# A nanobody against the loops of a Bacteroidota RNA methyltransferase

The starting design is a 113-residue nanobody that sits against a Bacteroidota RNA methyltransferase, on a patch made mostly of loops with a strand alongside.

Target sequence: MRKLRTSELNRLTVEEYKNATQLPIAVVMDNVRSLNNVGSVFRTSDALKVEKIILCGITATPPNKEIHKTALGAEESVDWSYSENTEEAVRALQNEGWTVCCLEQVENSTSLLDFAPENGQKIAIVLGNEVKGVQQKVIDISDACIEIPQYGTKHSFNVSVSAGIVLWELFRKML

Starting binder: EVQLVESGGGVVQPGGSLRLSCVASRIDISDDVMAWYRQTPGNQRDWLATIFSDGNTYYADSVKGRFTVSRDNAKNTVYLQMNSLRPEDTALYYCRDRDDDYWGQGTLVTVSS

This is the structural model for those sequences.
């Protein structure tokens, strides 16, 4: 087995990415505090052709040097917008036909293992604050909550790690 | 105790300008996301503008192009420059520290001929 060179990877340019068809996946960041988490979500979203990211409340936005350190330019390819109010962003997505799913541990959550998107379904995932999680008022208006099963000593993943797990699973299920 | 104190409100004619100030005490806001809201009686507070510590700004459509948010971290202060004021801009104006969720008490702006 030989390790490939960067030149052998056939990656899209930013312009090619913007002109390509993305997957019907969106990410909503509900008051995410860490700039490293924001940048990591951009990088994962670029890799999986996520349609758009909505940055809400205190979530910092590009341009920002700290976001760039983990996004590595993905913030220039992935569509994004700012909304001061996460609840309004969720309602706007629902009005556009998106199924909005919070990534949270709540009563009657759906295990990620059992989540089965319909063909062509538009799924938006809400990621929460590193300490407080997704706001309860956002959970209350969302269509569902998805939970990543955990069996260890800790009860939560890092936000960007959770995003990677969920986005990969959705990508895989939509293949 | 932590306080945000708005000032600069008053009575102004349509088309006029006002500059609001929000001075923070007992909290350093230089790394915080700060925002301005307004409220009319019987309604929820409406978001107007947000300023990030890196200088990025965002505005509600209703005020874009007329209002400018800025900050002076050396004075621990956030400003709202309001131009081309309209009667519908009459409201109580609040600043908010979004990171720690502190609100000021508000300053009244009345736009009347």
């Amino acid at each position: 087995m030989r390790k490939l060179r960067t030149s052998e990877l056939n990656r899209l340019t930013v312009e090619e990415y913007k002109n390509a068809t993305q997957l019907p996946i969106a990410v909503v960041m509900d008051n995410v505090r860490s700039l490293n988490n924001v940048g990591s979500v951009f990088r994962t979203s670029d890799a999986l052709k996520v349609e758009k990211i909505i940055l809400c409340g205190i979530t910092a936005t590009p341009p920002n040097k700290e976001i760039h350190k983990t996004a590595l330019g993905a913030e220039e390819s992935v569509d994004w917008s700012y909304s001061e109010n996460t609840e309004e962003a969720v309602r706007a997505l629902q009005n556009e036909g998106w199924t909005v799913c919070c990534l949270e541990q709540v009563e009657n959550s759906t295990s990620l293992l059992d989540f089965a998107p319909e063909n062509g379904q538009k799924i938006a995932i809400v990621l929460g604050n590193e300490v407080k999680g997704v706001q309860q008022k956002v959970i209350d208006i969302s269509d569902a909550c998805i939970e990543i099963p955990q069996y260890g000593t800790k009860h939560s993943f890092n936000v960007s790690v959770s995003a990677g797990i969920v986005l990969w699973e959705l990508f895989r299920k939509m293949l | 105790e932590v306080q945000l104190v708005e000032s600069g409100g008053g009575v102004v004619q349509p088309g006029g300008s006002l500059r609001l100030s929000c001075v923070a005490s007992r909290i350093d806001i230089s790394d915080d996301v700060m925002a301005w809201y307004r409220q009319t009686p019987g309604n929820q507070r409406d978001w107007l503008a947000t300023i990030f510590s890196d200088g990025n700004t965002y505005y509600a459509d209703s005020v874009k192009g007329r209002f400018t948010v800025s900050r002076d971290n050396a004075k621990n202060t956030v400003y709202l420059q309001m131009n081309s004021l309209r009667p519908e801009d009459t409201a109580l104006y609040y600043c908010r520290d979004r990171d720690d969720d502190y609100w000021g008490q508000g300053t009244l702006v009345t736009v009347s001929s």

Numbering runs sequentially along each chain, without an antibody scheme. In the binder's CDR2, Phe52 lies against target Ile58, Thr59, Ala60 and Tyr82, while Asp54, Asn56 and Tyr58 hydrogen-bond to the target loop from Thr61 to Asn64. Val33 of CDR1 touches target Ile58. Framework residues Tyr37 and Trp47 gather around target Glu84, together with Arg98 of CDR3.

All structures are computed, and the effect of each swap is inferred from those predictions rather than measured. Each design is built on and compared with the best so far, the template.

## Around target Ile58 and Glu84

The predicted effect of swapping binder valine 33 to isoleucine is strongly negative. Valine rests against target Ile58, and with isoleucine the binder has no reliable placement. The difference is only a methylene group, which suggests there is little spare room here.

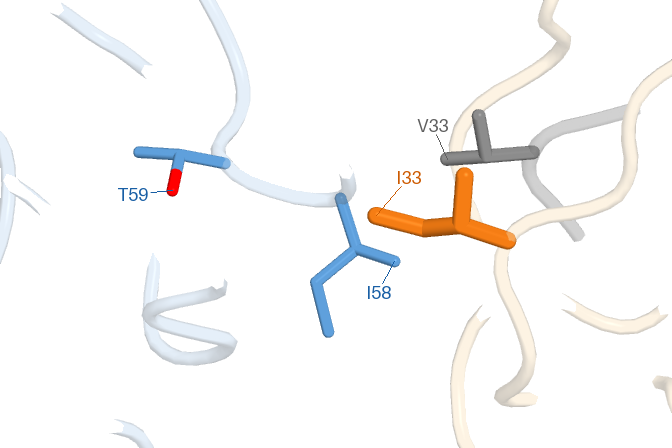
Binder valine 33 to isoleucine, with the old side chain in gray, the new one in orange, and target Ile58 and Thr59 in blue. The close-ups each come from a single predicted structure, whose polar contacts are dashed; some don't hold up in repeat predictions, and the text doesn't count them.

Were the binder to change arginine 98 to asparagine, the expected result would be a large loss of binding. Arginine forms a salt bridge with target Glu84 and hydrogen-bonds to its backbone. The asparagine design cannot be docked with confidence, perhaps because the shorter side chain does not reach the target.

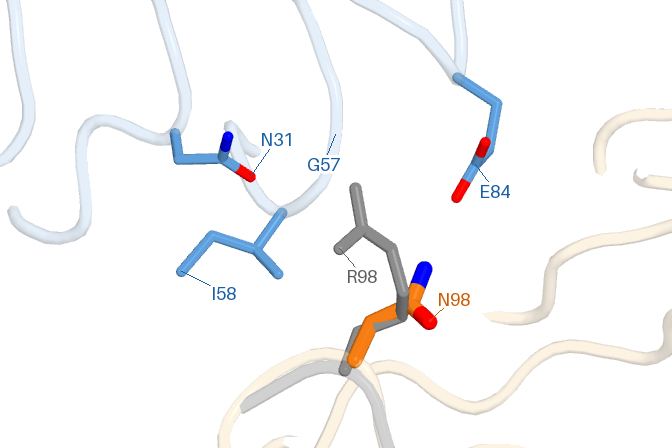
Binder arginine 98 to asparagine, laid onto the template's pose, with target Gly57, Ile58 and Glu84.

Compared with the template, the design that swaps arginine 98 to serine shows a steep loss of predicted affinity. The arginine's bonds to target Glu84 are given up, and no convincing complex emerges. Serine removes both length and charge, so this design cannot tell us which matters.

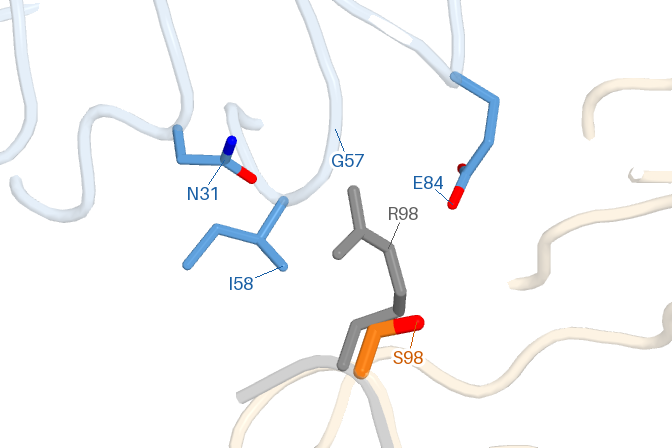
Binder arginine 98 to serine, with target Gly57, Ile58 and Glu84.

After the swap of binder arginine 96 to histidine, modelled binding deteriorates sharply. This CDR3 arginine only grazes target Glu84, yet without it the binder's position becomes uncertain. So light a contact does not explain the result, though a positive charge near the glutamate may help.

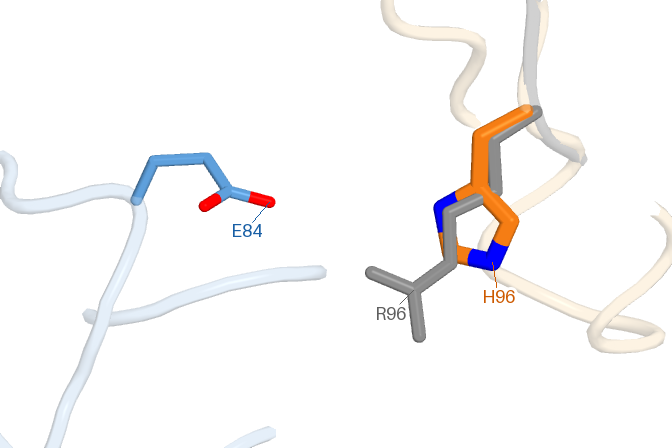
Binder arginine 96 to histidine, overlaid on the template's pose beside target Glu84.

## CDR2 along the target loop

With binder asparagine 56 changed to alanine, predicted binding weakens greatly. The asparagine hydrogen-bonds to the backbone of target Thr61 and Pro63, which a methyl group cannot do. The alanine design has no dependable pose, so those bonds plausibly help hold CDR2 in register.

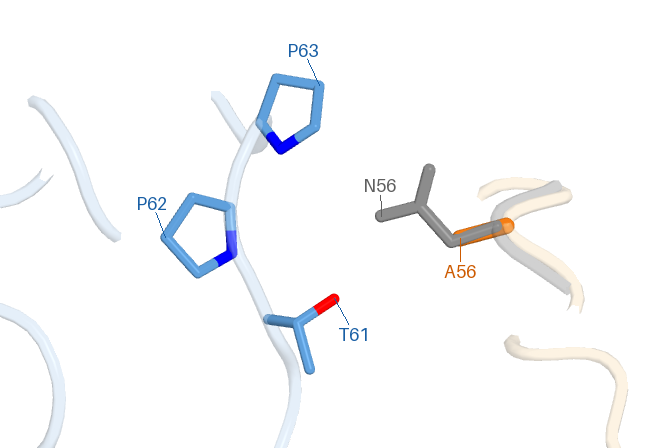
Binder asparagine 56 to alanine, laid onto the template's pose, with target Thr61, Pro62 and Pro63.

The thing to know about swapping binder phenylalanine 52 to leucine is that it severely weakens the modelled interaction. The ring spans target Ile58, Thr59, Ala60 and Tyr82, whereas leucine leaves the docking unresolved. Hydrophobicity alone seems insufficient, and the broad, flat face of the ring probably matters.

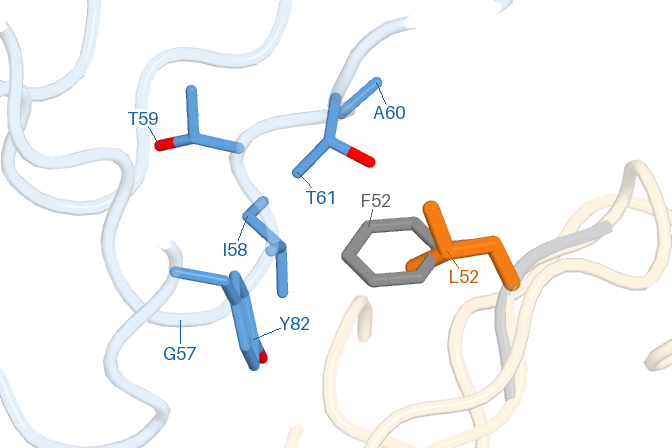
Binder phenylalanine 52 to leucine, overlaid on the template's pose, with target Ile58, Thr59, Ala60 and Tyr82.

## The CDR3 edge and the surface around target Tyr82

Changing binder aspartate 99 to threonine has a positive effect on predicted binding. Both side chains merely brush target Arg33 and Ile58, so the contacts do not account for the gain. A neutral residue may be easier to accommodate at this edge, but that is conjecture. Thr99 is carried forward in the new template.

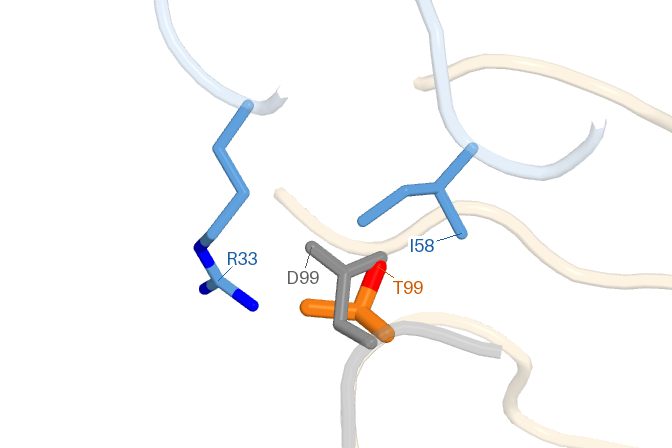
Binder aspartate 99 to threonine, with target Arg33 and Ile58.

Were this template to swap tyrosine 58 to leucine, the predicted result would be a large loss of binding. Tyrosine lies against target Thr61 and Tyr82 and hydrogen-bonds to the threonine. Leucine keeps only the Tyr82 contact, and binder Asn56 also loses its bond to the target's Thr61 backbone. Position 58 thus appears to support its neighbour's hold on the loop.

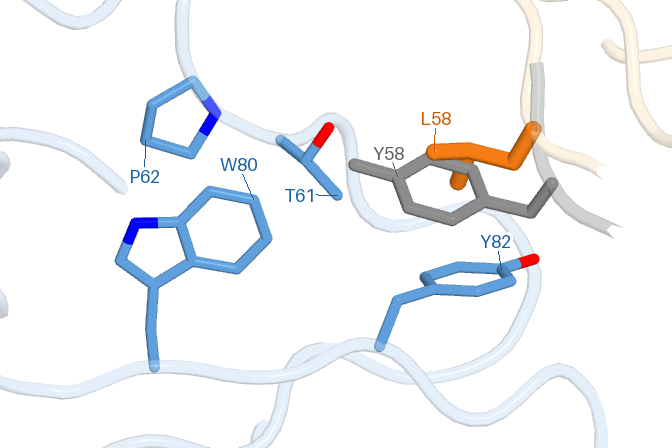
Binder tyrosine 58 to leucine, with target Thr61, Trp80 and Tyr82.

Relative to the template, the binder with arginine 98 swapped to histidine shows lower computed affinity. In this template the arginine lies along target Gly57 and Ile58 as well as bonding to Glu84. Histidine touches Ile58 and Glu84 and hydrogen-bonds to the latter, but lacks the Gly57 contact and the salt bridge. A compact ring may follow this surface less well than a long, flexible chain.

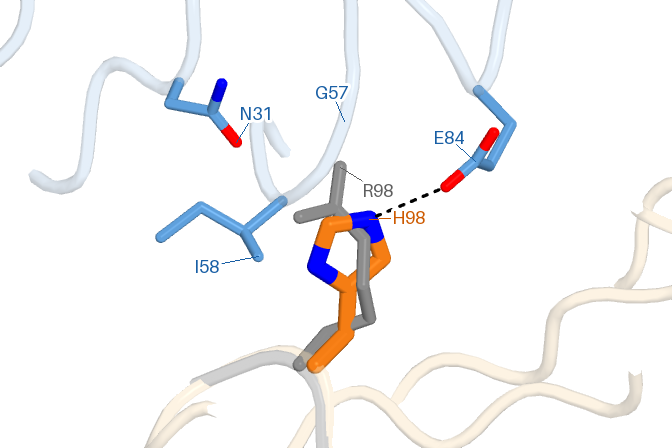
Binder arginine 98 to histidine, with target Gly57, Ile58 and Glu84.

After binder phenylalanine 52 is changed to asparagine, predicted binding falls steeply. A small polar amide replaces the ring that covers target Ile58 through Ala60 and Tyr82, and no trustworthy arrangement is found. Lost packing is the likely cause.

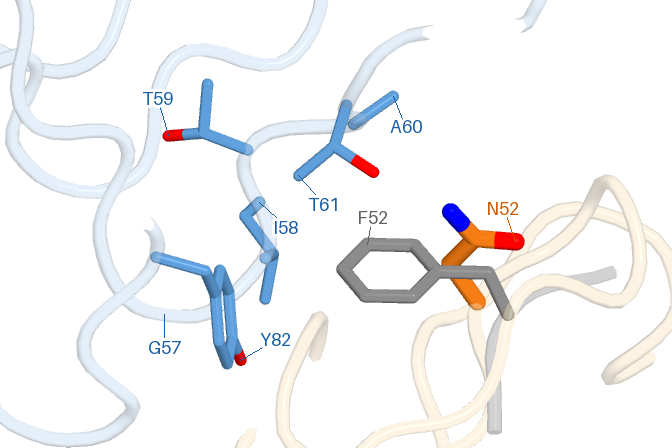
Binder phenylalanine 52 to asparagine, with target Ile58, Thr59, Ala60 and Tyr82.

With the swap of binder tyrosine 58 to glutamate, modelled binding weakens. Glutamate still meets target Tyr82 but neither touches nor hydrogen-bonds to Thr61. Binder Phe52 also trades its contacts with target Ile58 and Thr59 for Thr61, suggesting that CDR2 sits differently in this design.

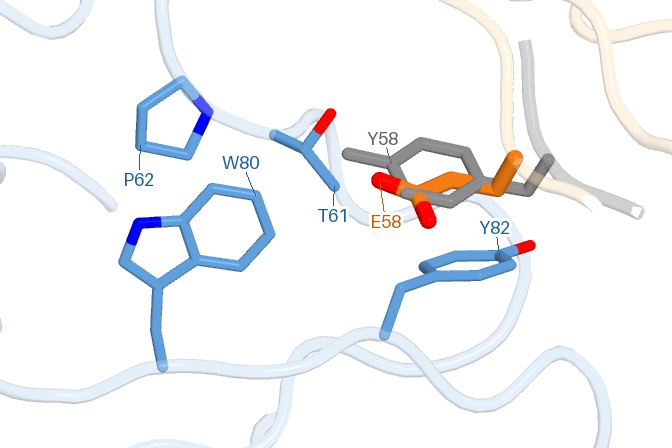
Binder tyrosine 58 to glutamate, with target Thr61, Trp80 and Tyr82.

What matters about changing binder arginine 98 to methionine is that it strengthens the predicted interaction. Methionine stays against target Gly57, giving up the Ile58 contact and the bonds to Glu84. Elsewhere, binder Thr50 gains a hydrogen bond to target Tyr82. A salt bridge from position 98 therefore looks dispensable. Methionine shares with arginine a long, flexible chain, which asparagine, serine and histidine all lack. Met98 joins Thr99 in the template.

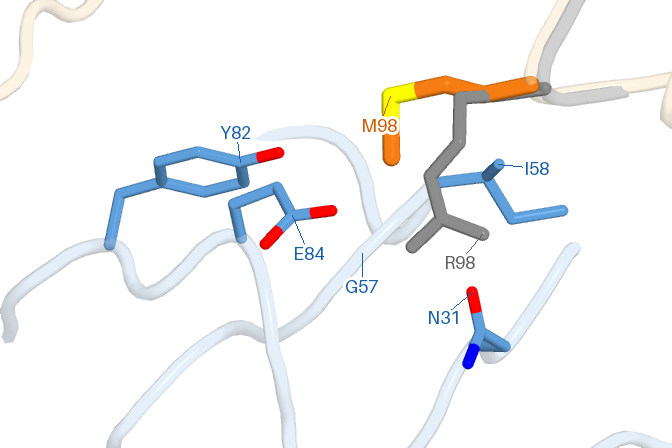
Binder arginine 98 to methionine, with target Gly57, Ile58, Tyr82 and Glu84.

## CDR2 between target Thr61 and the strand

The effect of swapping binder phenylalanine 52 to aspartate is predicted to be strongly negative. Without the ring against target Ile58, Thr59, Ala60 and Tyr82, the binder finds no well-defined position. Aspartate is much smaller, and burying its charge here would probably add a further cost.

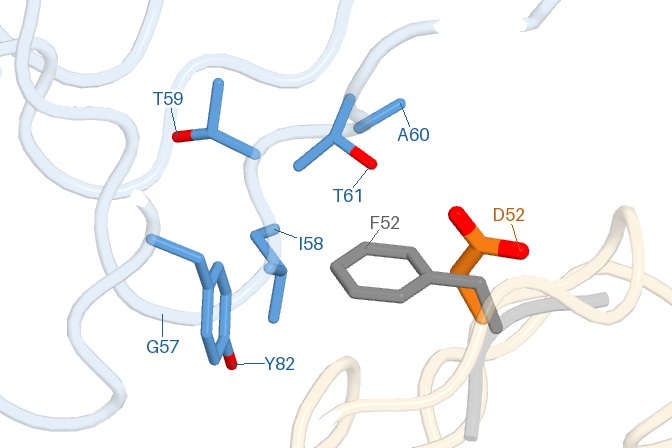
Binder phenylalanine 52 to aspartate, with target Ile58, Thr59, Ala60 and Tyr82.

If the binder swaps tyrosine 58 to leucine, now with Met98 in place, the expected result is a loss of binding. The template's tyrosine contacts target Thr61, Trp80 and Tyr82. Leucine still touches Thr61 and Tyr82 but loses Trp80 and the hydrogen bond to Thr61, while binder Asn56 releases the backbone of target Pro63. The penalty is milder than before, a reminder that a swap's cost can depend on the rest of the binder.

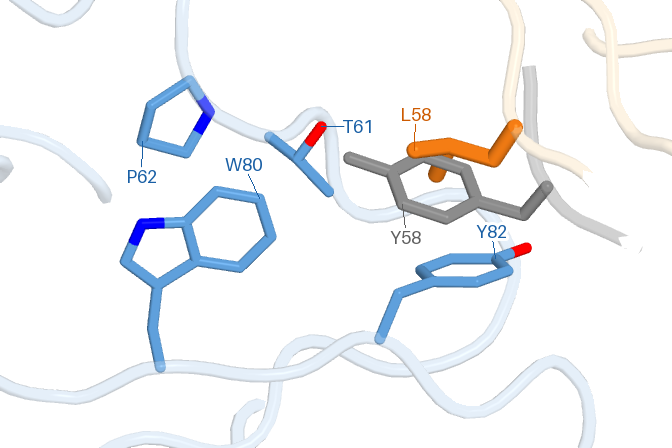
Binder tyrosine 58 to leucine, with target Thr61, Pro62, Trp80 and Tyr82.

Set against the template, the design that changes asparagine 56 to arginine loses predicted affinity. Here asparagine hydrogen-bonds to the side chain of target Thr61 as well as to the backbone of Thr61 and Pro63. Arginine simply leans on Pro63. It has donors to spare, but its length probably carries them past the right spot.

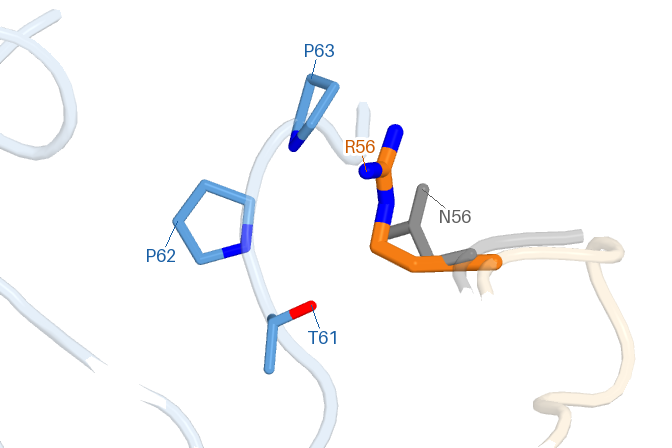
Binder asparagine 56 to arginine, with target Thr61, Pro62 and Pro63.

Following the swap of binder phenylalanine 52 to threonine, computed binding deteriorates badly. The ring's packing disappears, leaving only a glancing contact with target Thr61. Binder Met98 picks up a contact with target Glu84, apparently far too little to compensate.

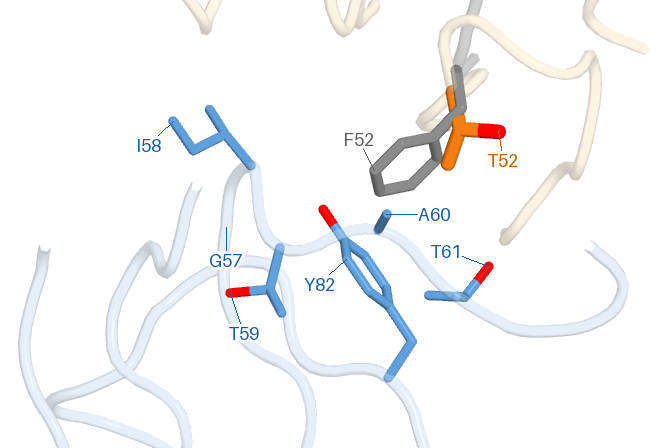
Binder phenylalanine 52 to threonine, with target Ile58, Thr59, Ala60, Thr61 and Tyr82.

With binder asparagine 56 swapped to aspartate, binding is predicted to weaken drastically. In place of the bonded arrangement at target Thr61 and Pro63, there is no credible pose. Aspartate has nearly the same shape but cannot donate a hydrogen bond, and its charge would sit poorly near backbone carbonyls. That points to the amide NH2 as the useful feature.

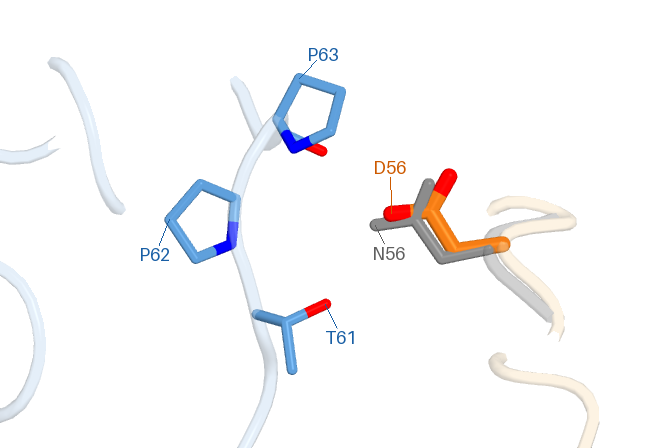
Binder asparagine 56 to aspartate, laid onto the template's pose, with target Thr61, Pro62 and Pro63.

The point about swapping binder tyrosine 58 to histidine is that it strengthens the modelled interaction. Histidine preserves the hydrogen bond to target Thr61 and the packing against Thr61, Trp80 and Tyr82. Unlike leucine or glutamate, it combines an aromatic ring with a polar group, which may be why it fits. The unchanged contacts do not explain its advantage over tyrosine. His58 is kept.

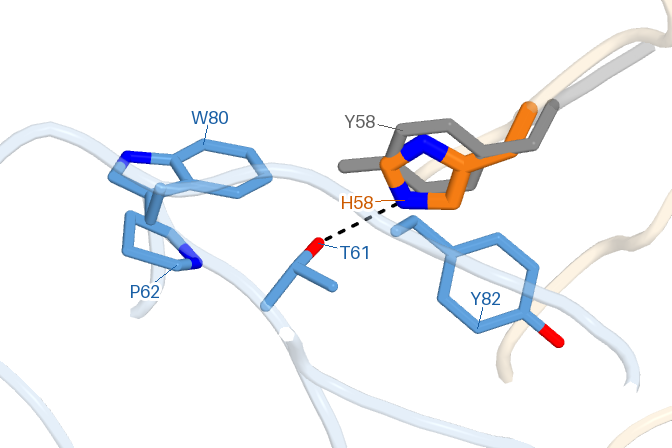
Binder tyrosine 58 to histidine, with target Thr61, Trp80 and Tyr82.

## The interface as a whole

The best design combines aspartate 99 to threonine, arginine 98 to methionine and tyrosine 58 to histidine. It is predicted to bind far better than the start, with a confidently modelled interface.

Final binder: EVQLVESGGGVVQPGGSLRLSCVASRIDISDDVMAWYRQTPGNQRDWLATIFSDGNTHYADSVKGRFTVSRDNAKNTVYLQMNSLRPEDTALYYCRDMTDDYWGQGTLVTVSS

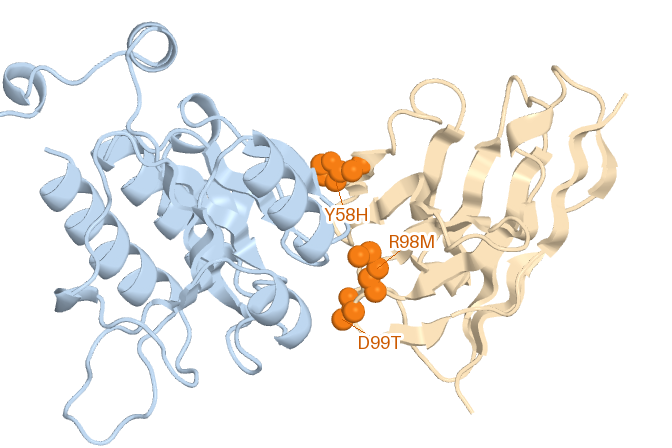
The final complex, with the target in pale blue, the binder in pale orange, and side chains that differ from the start as orange spheres.

The predictions favor a binder anchored through CDR2. That means a broad aromatic face at Phe52, a short neutral amide at Asn56 for the target's backbone, and a hydrogen-bonding ring at position 58, preferably histidine. In CDR3 they favor a long, flexible side chain at 98, with methionine the best tried, and threonine over aspartate at 99. They also favor keeping binder Val33 against target Ile58, and binder Arg96, which forms a salt bridge with target Glu84 in the final complex. Binder Tyr37, Trp47, Thr50 and Asp54 make contacts too, but their preferences are untested.

On the binder, the predictions argue against extra bulk at 33, smaller nonaromatic residues at 52, losing the amide at 56 or the ring at 58, histidine at 96, and short polar side chains at 98.